Reshaping a minibinder against Elongin-A2

The target is the TFIIS N-terminal domain of human Elongin-A2: STTLHAVEKLQVRLATKTEPKKLEKYLQKLSALPMTADILAETGIRKTVKRLRKHQHVGDFARDLAARWKKLVLVD

The starting design is a 93-residue minibinder: MKMREVLDNILVFEVPKGLQIVVLKRPYRKKKDPNLPKSYIKFFLSFKDDPEDVEEVGQIDFTEEKIPFKVFKKESIKTAKEIKKKALKELEQ

Co-folded model of the target and the binder:
């Protein structure tokens, strides 16, 4: 639940127009959370992060994070 | 009110005074109780200049797990107008 609320707030921040340094900060915070397949399925945050894969400044980070989360979903 | 379709489950409404309303559509993933809603949309108020300041300000529950995008958008616009009105009134105080 605590992780779910943290993901939820970060998802809101990522959905708005956010400067590159803050985008990087929010992705780093997401990366540090104890993510689970259930949280990914409930929030849809992986899709939000996948949209950032082509971003000039955070694209590589977003790509790696989305790939890591894909492994969580596929194991189930 | 200007609306952005960020993803098929995320809408953003631009509000005056540096406010934004973010709307997330989600399934209800807890135990399959037939008497509970199967999905919901949740509304957040945020500030462009302080994105850390995010407040949950509303929710609409649905009996269906999947709702058509047109329903999602229509219900979101309706409720976002009410949230906008309330939020702007509170700033005037």

All structures here are computed, and each effect reflects a prediction model's rating of the interface rather than a measurement.

The first variant makes two binder swaps, R26N and P51E, and probably ranks lower than the start. In strand 3, asparagine trades arginine's salt bridge with target E8 for a hydrogen bond to the backbone of target E42. The new loop glutamate pairs with target K17 and K22. Losing the positive charge may outweigh those gains, but the two effects can't be separated. The start remains the incumbent, the design to beat.

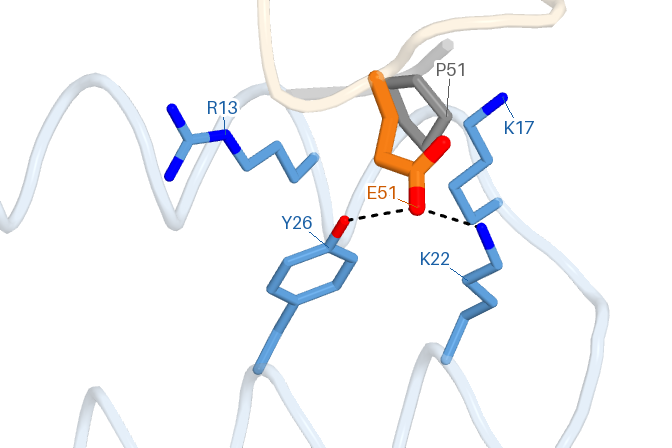
P51E beside target R13, K17, K22 and Y26, with the old side chain gray, the new one orange and target residues blue. The close-ups each come from a single predicted structure, whose polar contacts are dashed; the text goes by what most predictions agree on, which may be fewer bonds.

Combining L7D with R26W is predicted to weaken binding. In strand 1, leucine lies against target K47 and T48, whereas aspartate forms a salt bridge with target R51. Tryptophan spreads across target E8, Q11, T43 and G44 but has no charge to offer E8. Either the lost leucine packing or the lost arginine charge could be responsible.

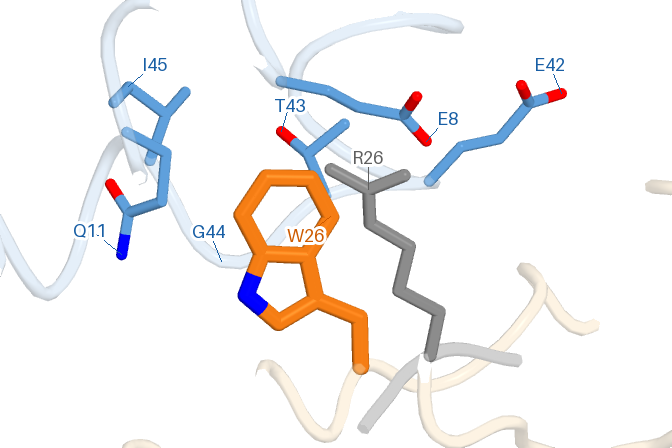
R26W with target E8, Q11, T43 and G44.

With R4W and I10L, predicted binding is far weaker. In the incumbent, binder R4 in strand 1 only grazes target A15, T16 and K17, while binder I10 in strand 2 rests on target Q11. The model cannot place this variant reliably, so there are no new contacts to explain the drop.

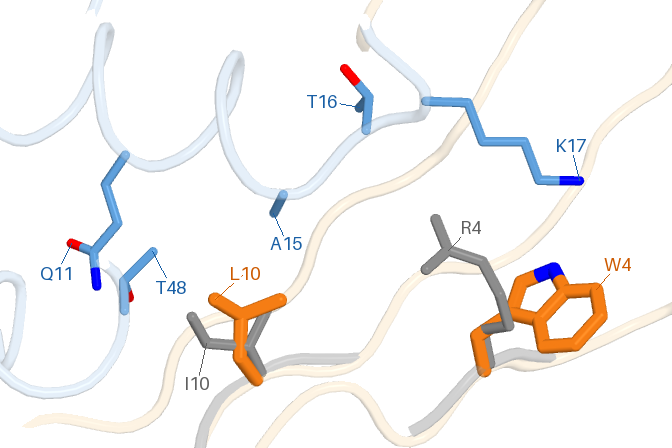
R4W and I10L near target Q11, A15, T16 and K17.

L7R on its own ranks lower. Arginine hydrogen-bonds to target T48 and the backbone of target G44, but unlike leucine it brings a positive charge close to target R51. The neighboring binder D8 also loses its salt bridge with target K47. An uncharged side chain seems to suit this spot better.

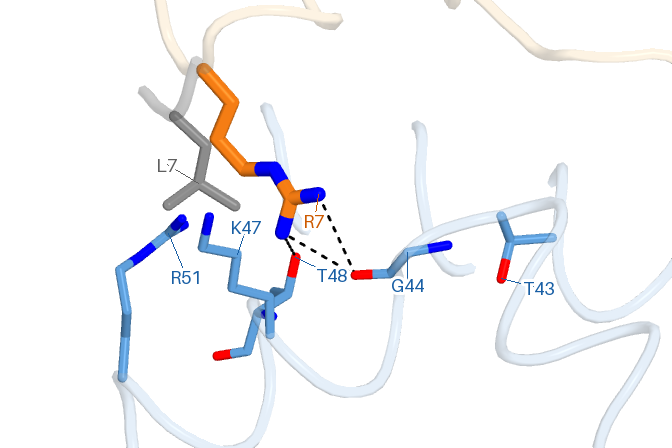
L7R among target G44, K47, T48 and R51.

Together, R26K and P27G are predicted to strengthen binding. Lysine keeps the salt bridge with target E8 that asparagine and tryptophan give up. In the adjoining loop, proline hardly reaches the target, but glycine makes a backbone-to-backbone hydrogen bond with target E42, and binder Y40 settles against that residue too. Glycine has the flexibility and backbone NH that proline lacks, which may help, though neither swap is tested alone. Both enter the incumbent.

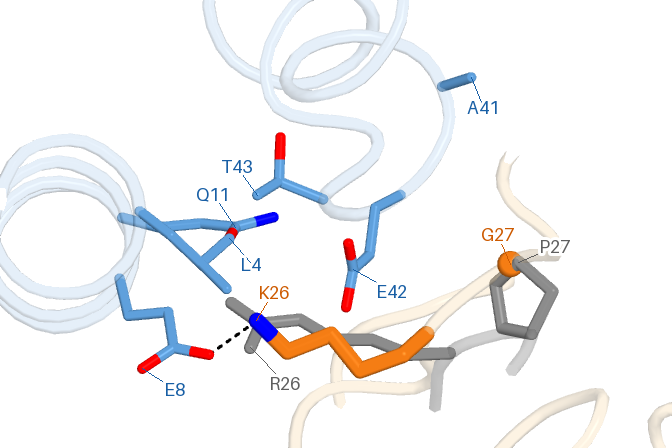
R26K and P27G with target E8, A41, E42 and T43.

The loop swaps D8W and K30N make predicted binding much weaker. Tryptophan removes the charge that pairs with target K47, while asparagine replaces a lysine that merely brushes target D38. The missing salt bridge is a plausible cause, but the modelled complex is too uncertain to confirm it.

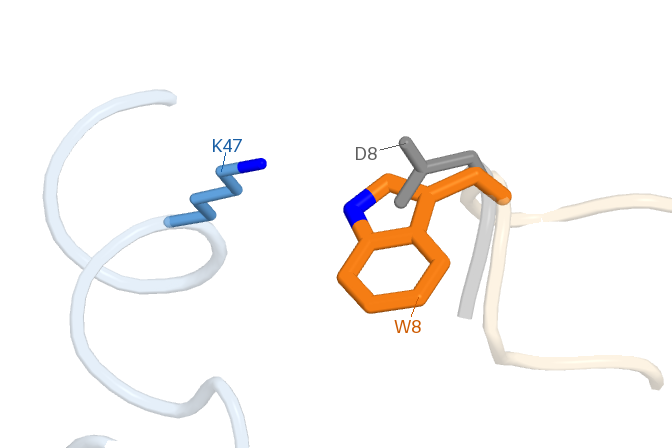
D8W next to target K47.

F62Y ranks higher and joins the incumbent. Neither phenylalanine nor tyrosine makes a consistent target contact from this position in strand 5. Elsewhere, binder P51 gains a backbone hydrogen bond to target R13, and binder L24 loses touch with target E8. Any effect of the added hydroxyl appears indirect, and the contacts don't clearly explain it.

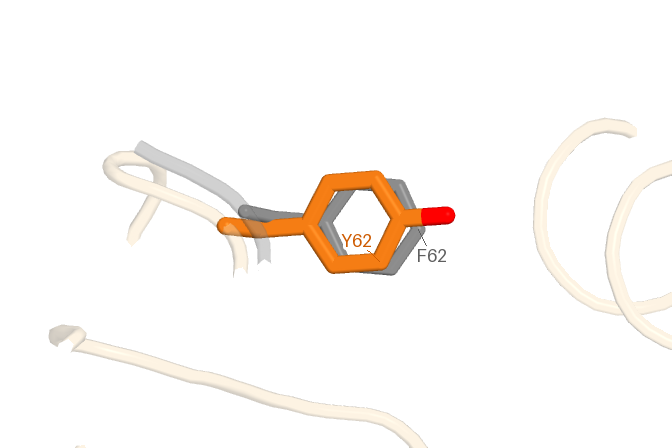
F62Y, with no target residue near enough to draw.

A variant carrying Y40N and V54L is predicted to bind more weakly. In strand 4, tyrosine both leans on and hydrogen-bonds to target E42, and the shorter asparagine does neither. In strand 5, leucine keeps valine's contact with target V12 and also reaches target R13, which loses its salt bridge with binder D-to-E-type acidic loop residue E52. Either disturbance could account for the decline.

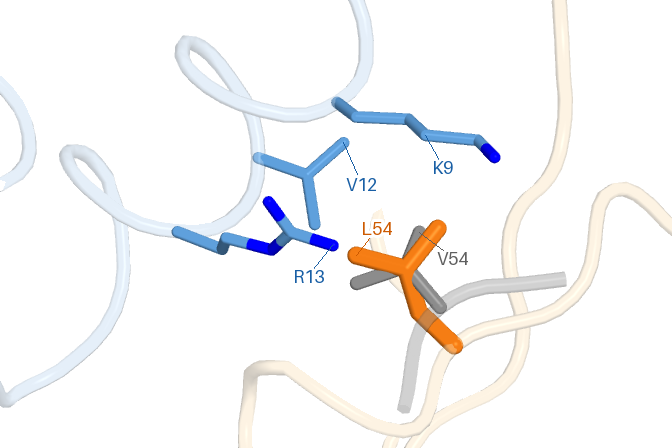
V54L alongside target K9, V12 and R13.

K30H with E52M leaves predicted binding about the same, so the incumbent stays. Histidine drops lysine's salt bridge with target D76. Methionine gives up glutamate's salt bridges with target R13 and K25, along with its hydrogen bond to target Y26. These loop contacts may contribute less than they appear to, as is common for charge pairs exposed to water, or new packing elsewhere may compensate.

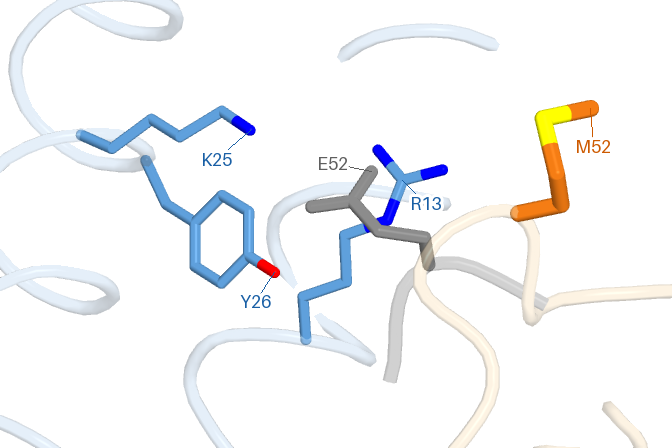
E52M with target R13, K25 and Y26.

L7T ranks about level with the incumbent and is not kept. Leucine here touches target K47, T48 and R51, while the smaller threonine retains only R51. Binder N9 also gains a hydrogen bond to the backbone of target T43. Set beside the aspartate and arginine variants, this suggests that staying uncharged matters more at position 7 than leucine's full reach.

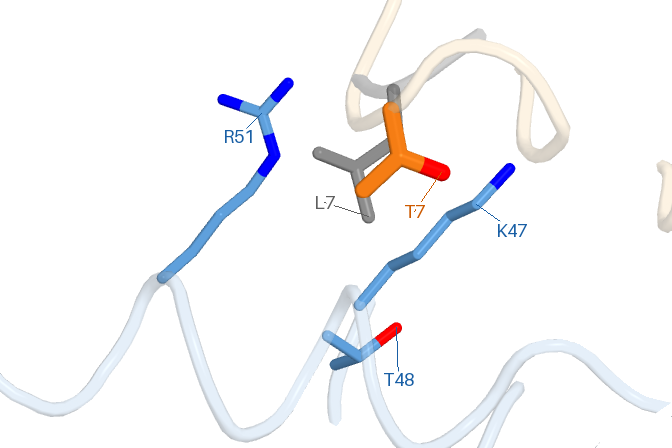
L7T facing target K47, T48 and R51.

Predicted binding is weaker with V6E. This strand 1 position keeps its backbone hydrogen bond to target R51, and glutamate adds a salt bridge to the same residue. The local contacts therefore don't explain the loss. It may arise elsewhere, since binder R4 moves close to the similarly charged target K17 and binder P51 loses its hydrogen bond to target R13.

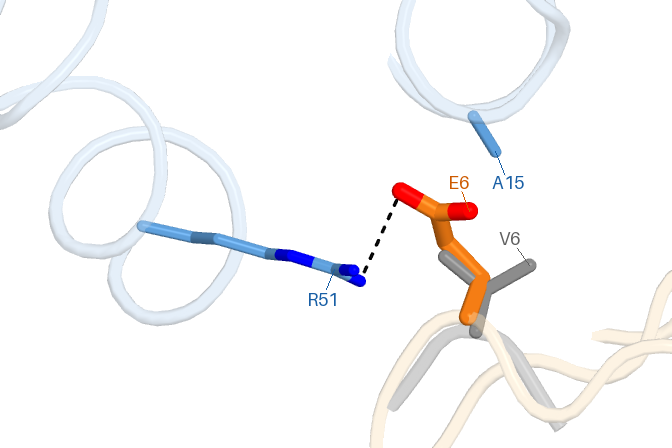
V6E near target A15 and R51.

The pair K48N and E52D is predicted to strengthen binding, and both swaps are carried forward. Loop position 48 has no lasting target contact before or after. Aspartate preserves glutamate's salt bridges with target R13 and K25 and its hydrogen bond to target Y26. In another loop, binder R29 gains salt bridges with target D38 and D76. The binder may be seated a little differently, but neither swap can take the credit alone.

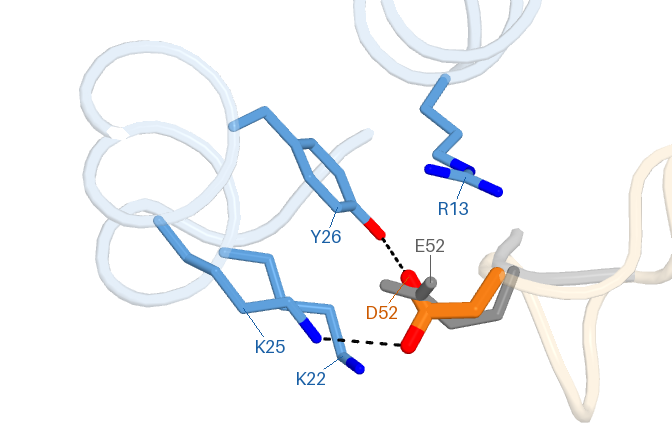
E52D among target R13, K22, K25 and Y26.

P51G plus V54D ranks lower. Glycine replaces a lightly touching proline and makes a backbone hydrogen bond to target K17. Aspartate forms salt bridges with target K9 and R13, where valine simply packs. Meanwhile, binder V6 loses its hydrogen bond to target R51. A floppier loop, or a charge beside the nonpolar target V12, may cost more than the new bonds return.

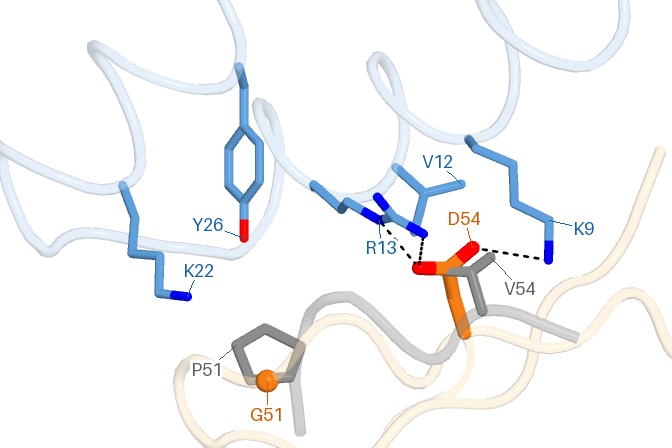
P51G and V54D with target K9, V12, R13, K22 and Y26.

I10L and P51F together rank far lower. Position 10 moves from target A15 to V12, and phenylalanine lands on target V12 and T16, away from proline's former neighbors K22 and Y26. The whole binder shifts, pulling its L7 off target K47 and T48. I10L now features in two steep drops, which casts suspicion on it, although it has a partner each time.

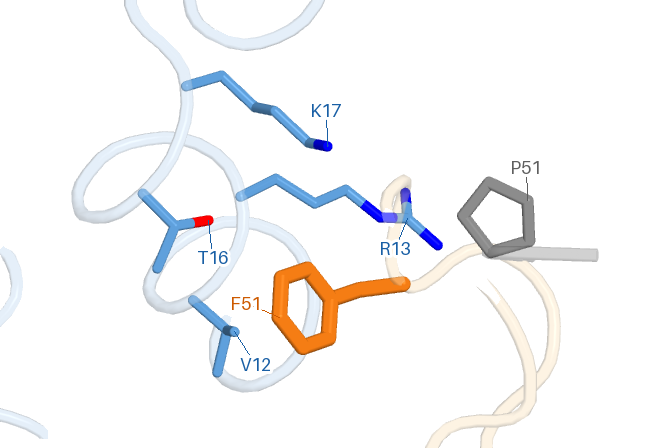
P51F near target V12, R13, T16 and K17, with the old binder overlaid on the new pose.

With K25R and Y28P, predicted binding is stronger, and the variant becomes the incumbent. Neither site shows why. In strand 3, arginine replaces a lysine that scarcely meets the target and sits near the positive target K47, while proline loses most of tyrosine's contact with target E42. Further along the loop, however, binder R29 switches from target D38 to a salt bridge with target E42, and binder K31 comes to rest on D38. Proline may help shape this loop, though its effect is not isolated.

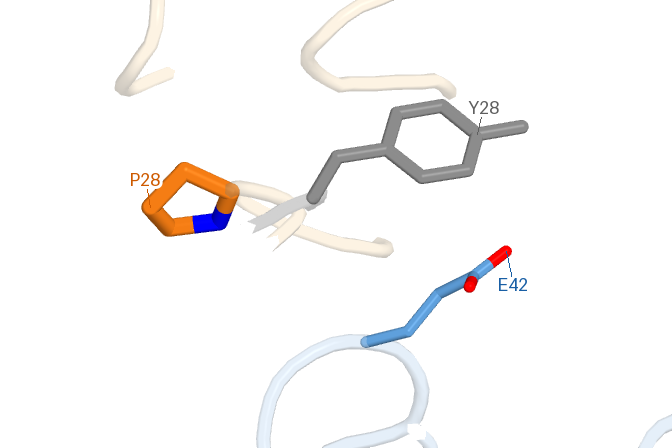
Y28P beside target E42.

The best design overall carries K25R, R26K, P27G, Y28P, K48N, E52D and F62Y. It ranks far higher than the start, and its interface is modelled with confidence.

Its sequence is: MKMREVLDNILVFEVPKGLQIVVLRKGPRKKKDPNLPKSYIKFFLSFNDDPDDVEEVGQIDYTEEKIPFKVFKKESIKTAKEIKKKALKELEQ

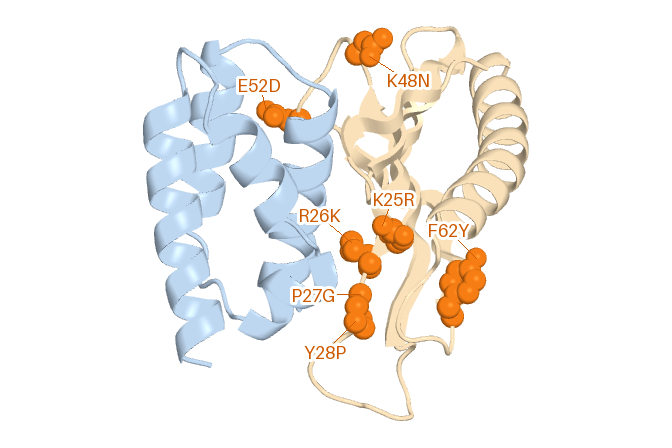
The final complex, with the target pale blue, the binder pale orange and side chains that differ from the start as orange spheres.

Against this target, the predictions favor nonpolar strand residues laid along a helix: binder I10, V22, L24, F44 and V54 cover the face that includes target Q11, V12 and A15. Positive side chains at binder positions 26 and 42 pair with target E8. Near target K47 and R51, the preference appears to be for an uncharged leucine or threonine at binder position 7, followed by aspartate at 8.

The top-ranked design also grips the target's acidic patch. Binder G27, R29 and Y40 engage target E42, while binder K30 and K31 pair with target D76 and D38. Binder D52 meets target K25, though a charge there seems dispensable.

The predictions argue against arginine at binder position 7 and glutamate at 6. With less certainty, because the swaps come in pairs, they also discourage removing the charge at binder position 8 or 26, or replacing binder I10, Y40, P51 or V54. An extra salt bridge is no guarantee of stronger predicted binding, and the gains here come from conservative swaps and changes in the loops.